The target is a PIN domain-containing protein from Natrialbaceae.

Target sequence: MVLLDSTFLIDLFDEDDDAIAALETFDWRDASVSLITVTEVRRGLPEEKIEEFDSILREVGVVQYTIDEGHCALQEHKRLTEDKKSVDNLDLMVAATAIVADEPILTREPETYEPTQAQTQSY

Starting nanobody, numbered sequentially along the chain: EVQLVESGGGLVQAGGSLGLSCSASGLSVSDDIMGWYRQAPGKQREFVARIKRSGTLKYADTVKGRFTISRDNAKNTVYLQMNSLKPEDTAVYYCSSLDEYYRRYWGQGTLVTVSS

Every structure and every effect on binding here is a computed prediction, not a measurement.

Is binding to the target lower or higher after the binder changes R50Q, R53H, K58S and R104T?

Prediction: Much lower, with no reliable binding pose. The changes remove the salt bridges from binder Arg50 to target Asp17 and from binder Arg53 to target Glu15. Losing positive charge beside these acids is a plausible cause, though no single change can be blamed. The starting design remains the template.

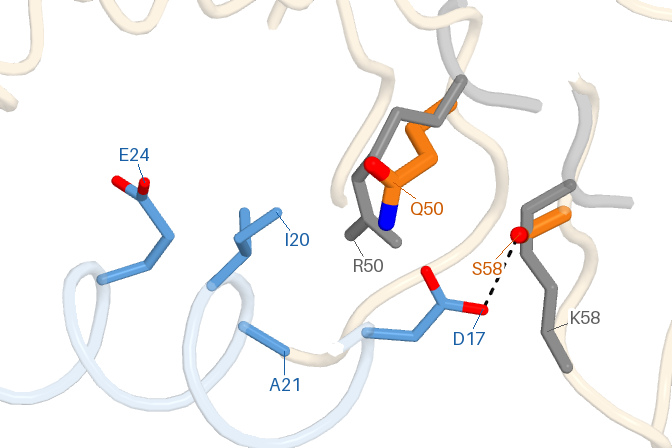
R50Q and K58S near target Asp17, Ile20 and Glu24, with old side chains gray, new ones orange and target residues blue. Throughout, dashed lines are the polar contacts of just the one model drawn; the text goes by what most predictions agree on, which may be fewer bonds.

What does L98K do to binding?

Prediction: It severely impairs binding, and the binder finds no settled position. Leu98, in the binder's CDR3 loop, rests against target Leu23. Lysine probably puts a charge where a nonpolar surface is needed.

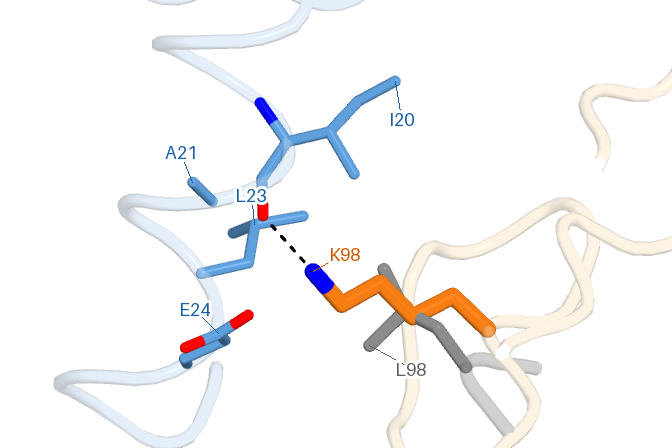
L98K beside target Ile20, Leu23 and Glu24.

What is the call on K58T: keep, cut or indifferent?

Prediction: Indifferent; binding is about flat. Lys58, in the binder's CDR2, lies against target Asp17. Threonine holds that contact and adds a hydrogen bond, perhaps offsetting the lost charge. The template keeps lysine.

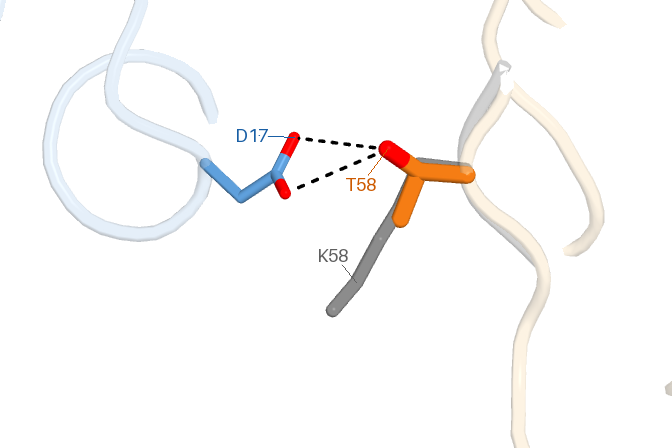
K58T beside target Asp17.

Do R50D, R53S, L98G and Y102R together make this a weaker binder?

Prediction: Yes, far weaker, with no dependable pose. The binder gives up salt bridges to target Asp17 and Glu15, its leucine against Leu23, and the aromatic ring nestled among target Leu12, Leu23, Trp28 and Ile56. Charge pairing and hydrophobic packing probably both suffer.

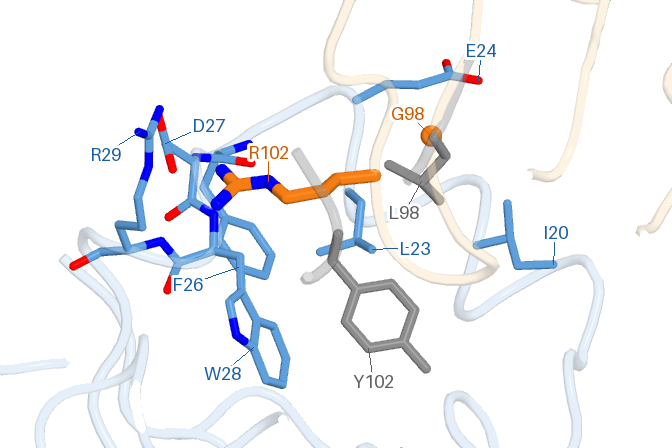
Y102R and L98G laid onto the template's pose, near target Ile20, Leu23 and Trp28.

Is binding lower or higher after R50D, K52S, E100Y and R103S?

Prediction: Much lower, and the binder cannot be placed with confidence. In the template, Arg50 and Lys52 both pair with target Asp17, while Glu100 and Arg103 make little contact. Replacing that basic pair with an acid and a serine is the likelier cause, although this step does not isolate it.

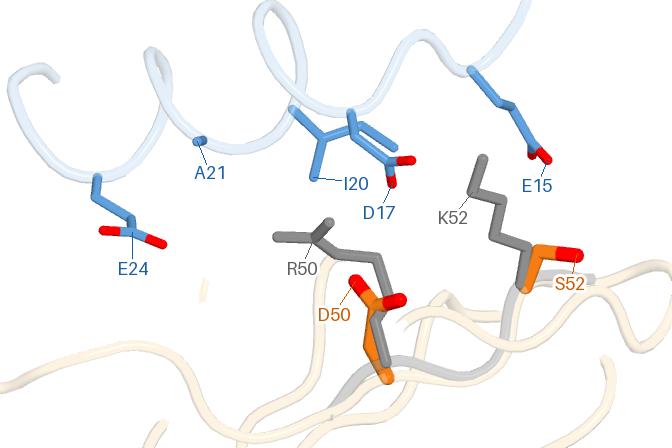
R50D and K52S laid onto the template's pose, near target Glu15, Asp17 and Ile20.

What does E100R do to binding?

Prediction: It enhances binding, and Arg100 enters the template. Both the old and new CDR3 side chains only graze target Ile56, so contacts do not explain the gain. Trading a negative charge for a positive one may simply suit this acidic target.

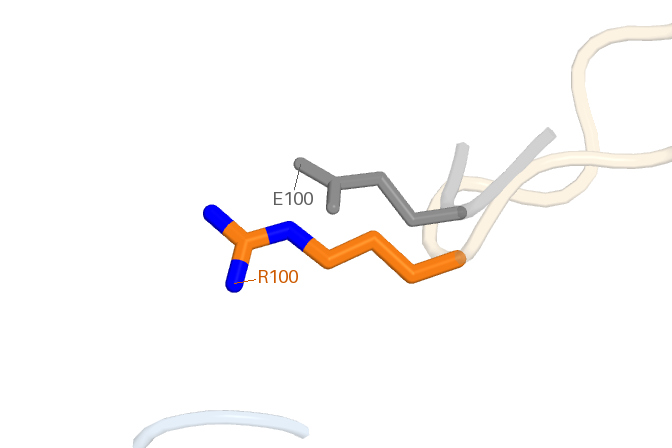
E100R, with no target residue close enough to be drawn.

Keep, cut or indifferent on R50Y, K58R, R100V and Y102W together?

Prediction: Cut; binding worsens. Binder Tyr50 offers target Asp17 a hydrogen bond in place of a salt bridge, and Arg58 bonds to that residue's backbone. Binder Trp102 touches the same residues as the tyrosine, while Val100 only brushes target Ile56. The charges lost at positions 50 and 100 are reasonable suspects.

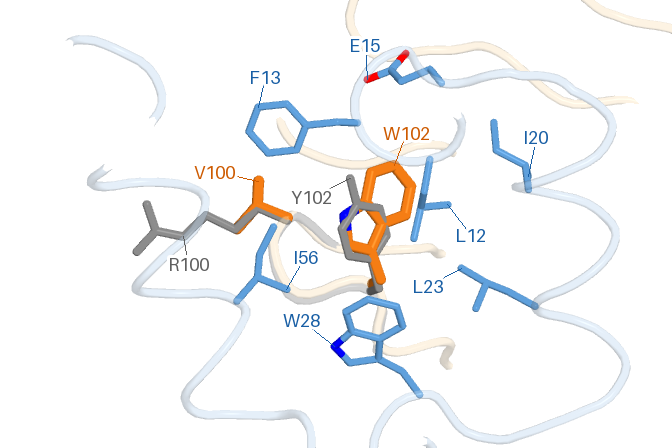
Y102W and R100V with target Leu12, Leu23, Trp28 and Ile56.

Does I33V make this a weaker binder?

Prediction: Yes, weaker. Ile33, in the binder's CDR1, spans target Glu15 and Ile20. Valine, one carbon smaller, reaches only Ile20. Binder Leu98 also picks up Ile20, but apparently this does not compensate.

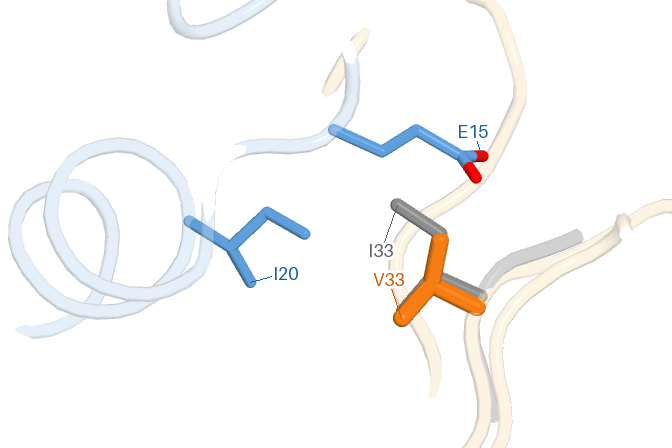
I33V beside target Glu15 and Ile20.

Is binding lower or higher after Y102W alone?

Prediction: Neither; essentially the same. The larger ring keeps the tyrosine's contacts and adds target Phe13, along with a backbone hydrogen bond to Trp28. Binder Tyr101 now meets target Glu51, and binder Arg104 pairs with target Glu24. The extra contacts bring no clear gain, so the template keeps Tyr102.

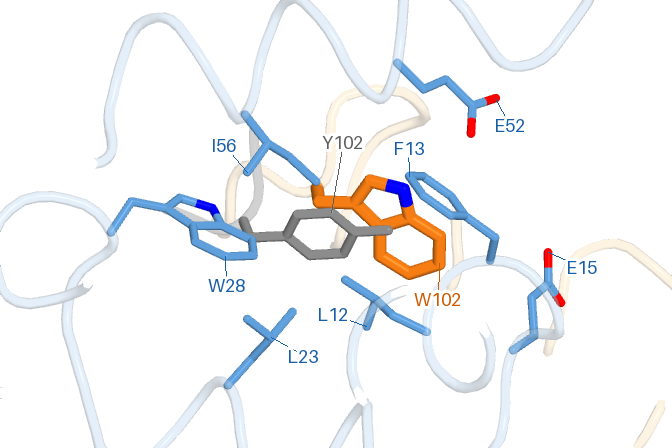
Y102W among target Leu12, Phe13, Leu23, Trp28 and Ile56.

What does K58T do now that the template carries Arg100?

Prediction: It leaves binding about unchanged. Threonine again touches target Asp17 and hydrogen-bonds to it, suggesting that position 58 can do without a positive charge. The change is not carried forward.

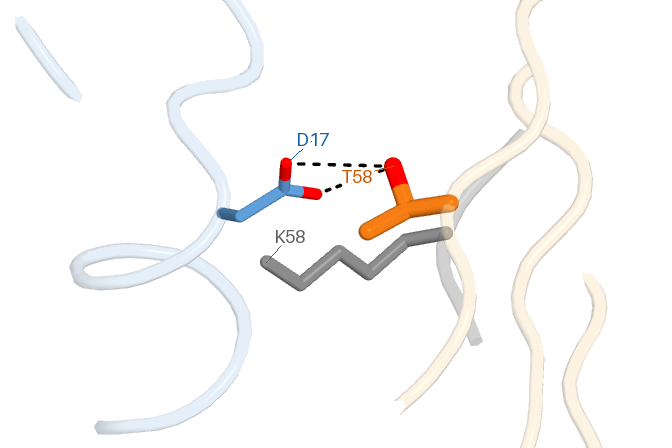
K58T next to target Asp17.

What is the call on R53S, K58S, Y102W and R104L: keep, cut or indifferent?

Prediction: Keep; binding improves, and all four changes join the template. Binder Ser53 replaces a salt bridge to target Glu15 with hydrogen bonding, partly through the backbone, and binder Ser58 hydrogen-bonds to target Asp17. Binder Trp102 extends the tyrosine's packing to target Leu9 and Phe13 and makes a backbone hydrogen bond to Trp28. Binder Leu104 settles against target Glu24, which the arginine only skims.

Elsewhere, binder Leu98 gains target Ile20, and binder Arg100 and Tyr101 gain target Glu52. The smaller side chains may let the loops sit closer. Since Y102W alone is neutral, the credit stays with the combination.

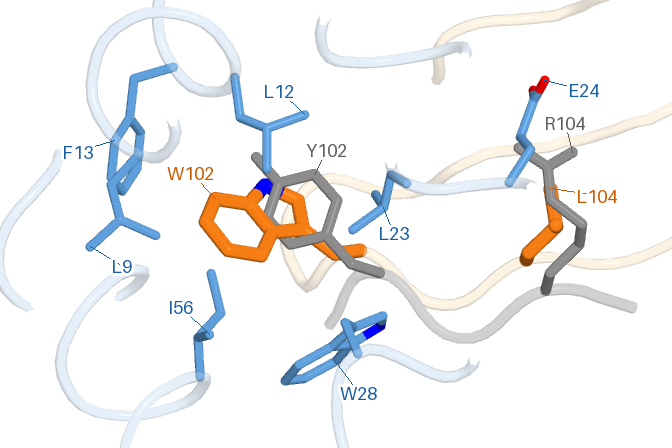
Y102W and R104L with target Leu9, Phe13, Leu23, Glu24 and Trp28.

Does I33P make this a weaker binder?

Prediction: Yes, weaker. Proline keeps target Glu15 but loses Ile20, and its rigid ring may reshape CDR1. Salt bridges vanish between binder Arg50 and target Glu24 and between binder Lys52 and target Asp17, while binder Trp102 leaves target Leu23. New packing by binder Phe47, Leu104 and Trp106 does not appear to repay these losses.

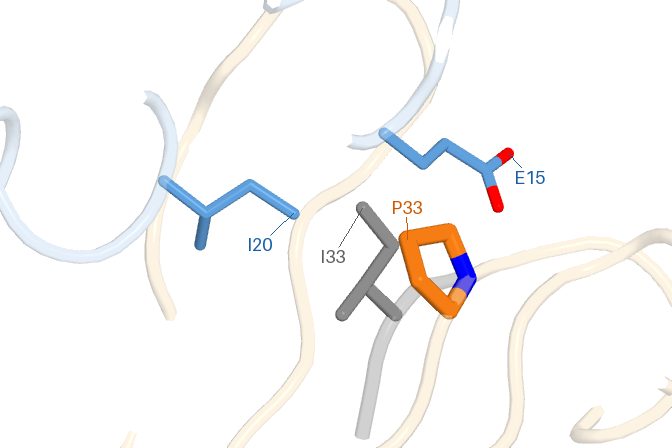
I33P beside target Glu15 and Ile20.

Is binding lower or higher after Y101T?

Prediction: Lower. Tyr101, in the binder's CDR3, lies against Glu52 and Ser55 on a target helix. Threonine trades that packing for a backbone hydrogen bond to target Trp28, and binder Trp102 loses target Leu9. The tyrosine ring may both cover the helix and help position its neighbor.

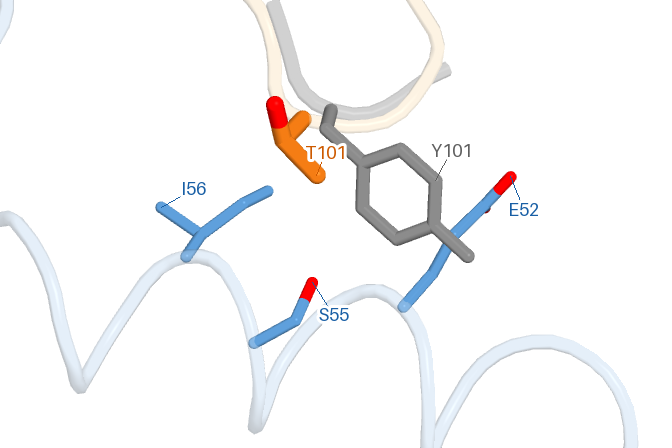
Y101T near target Glu52, Ser55 and Ile56.

What do I33Y, K52N, L98F and R103Q together do to binding?

Prediction: They greatly impair it, leaving no trustworthy pose. The salt bridges from binder Lys52 to target Asp17 and from binder Arg103 to target Glu59 are removed. Aromatic rings also replace the aliphatic side chains against target Ile20, so crowding may compound the lost charge.

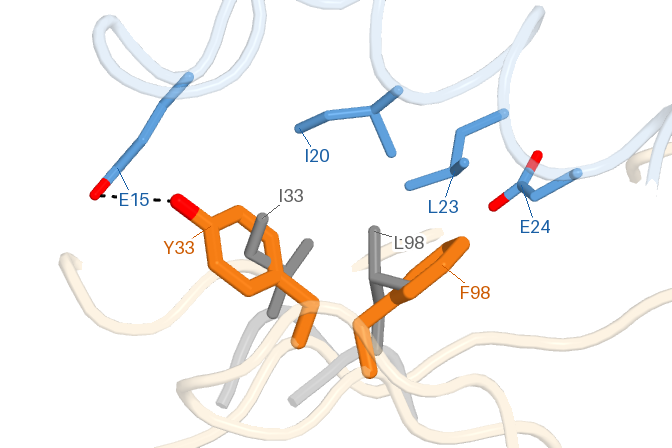
L98F and I33Y with target Glu15, Ile20, Leu23 and Glu24.

Keep, cut or indifferent on K52Y?

Prediction: Cut; binding worsens sharply, and no convincing complex emerges. Binder Lys52 lies along target Glu15, hydrogen-bonds to its backbone and forms a salt bridge with Asp17. A bulky, neutral tyrosine probably cannot do the work of that flexible, charged side chain.

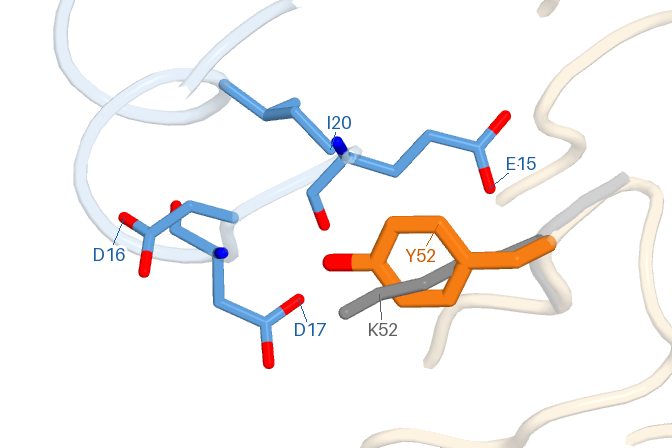
K52Y laid onto the template's pose, near target Glu15, Asp16, Asp17 and Ile20.

Does L104V make this a weaker binder?

Prediction: Yes, weaker. Valine at this CDR3 position keeps target Glu24 and adds Leu23, but binder Ser53 loses its backbone hydrogen bond to target Glu15. The shorter side chain may shift how the binder sits, with a cost across the interface.

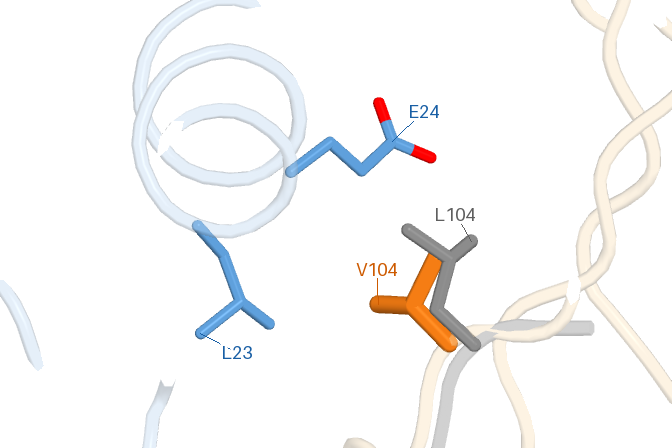
L104V beside target Leu23 and Glu24.

Is binding lower or higher after S58D?

Prediction: Lower. Binder Ser58 hydrogen-bonds to target Asp17, whereas aspartate presses a negative charge against that acid. Repulsion is the likely cause, consistent with lysine, threonine and serine all being tolerated here.

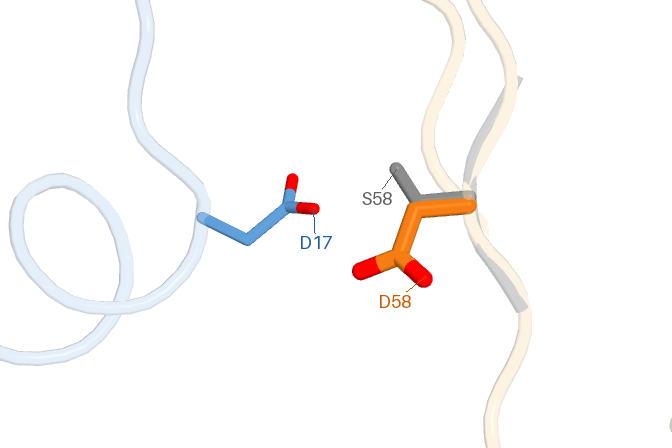
S58D beside target Asp17.

What does W102F do to binding?

Prediction: It impairs binding. Phenylalanine retains most of the tryptophan's packing and the backbone hydrogen bond to target Trp28, but no longer reaches target Leu9. In this template, the larger ring seems to fill the hydrophobic patch better.

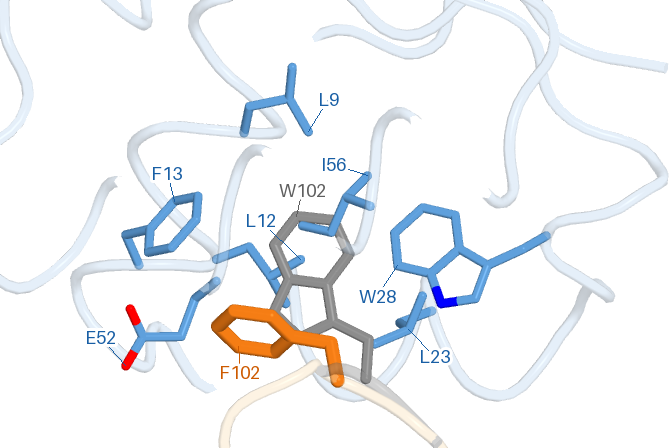
W102F among target Leu9, Leu12, Phe13, Leu23, Trp28 and Ile56.

What is the call on I33Y alone: keep, cut or indifferent?

Prediction: Cut; binding falls steeply, and the binder's placement becomes uncertain. Tyrosine is probably too large for the space isoleucine occupies against target Glu15 and Ile20. Together with valine and proline, it suggests a site that is particular about both size and shape.

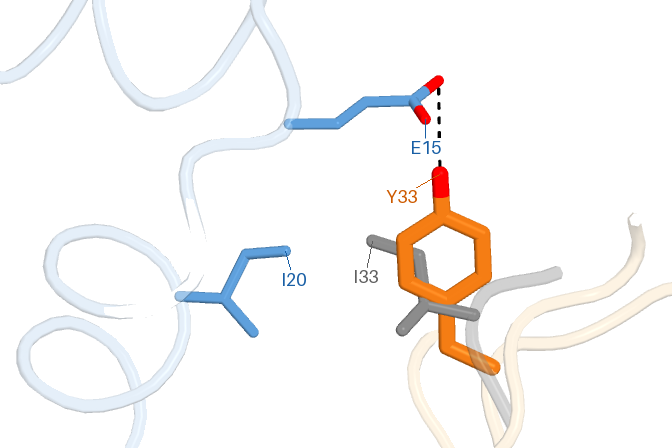
I33Y beside target Glu15 and Ile20.

The best design overall carries R53S, K58S, E100R, Y102W and R104L. It is predicted to bind far better than the starting nanobody, with a confidently modelled interface.

Final sequence: EVQLVESGGGLVQAGGSLGLSCSASGLSVSDDIMGWYRQAPGKQREFVARIKSSGTLSYADTVKGRFTISRDNAKNTVYLQMNSLKPEDTAVYYCSSLDRYWRLYWGQGTLVTVSS

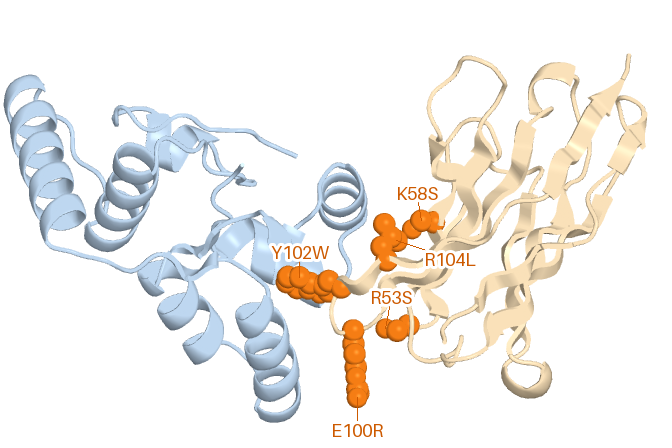
The whole final complex, with the target pale blue, the binder pale orange and side chains that differ from the start as orange spheres.

What, then, does this target want from a binder? The predictions favor a hydrophobic center, with binder Trp102 against target Leu9, Leu12, Phe13, Leu23, Trp28 and Ile56, although tryptophan comes with a gain only alongside Ser53, Ser58 and Leu104. They favor medium-sized aliphatic side chains nearby: binder Ile33 and Leu98 around target Ile20, and binder Leu104 against target Glu24. The binder's Tyr101 adds a ring over target Glu52 and Ser55.

Around that center, they favor positive charges and hydrogen-bond donors facing the target's acids. Binder Lys52 and Arg50 pair with target Asp17, Arg50 also with Glu24, and binder Arg103 with target Glu59, though only Lys52 among these is tested alone. Arginine is preferred to glutamate at binder position 100, and serines suffice at 53 and 58. The predictions argue against acids beside target Asp17, stripping the basic pair at binder positions 50 and 52, lysine at 98, a smaller, rigid or aromatic residue at 33, and trimming the side chains at 101, 102 or 104.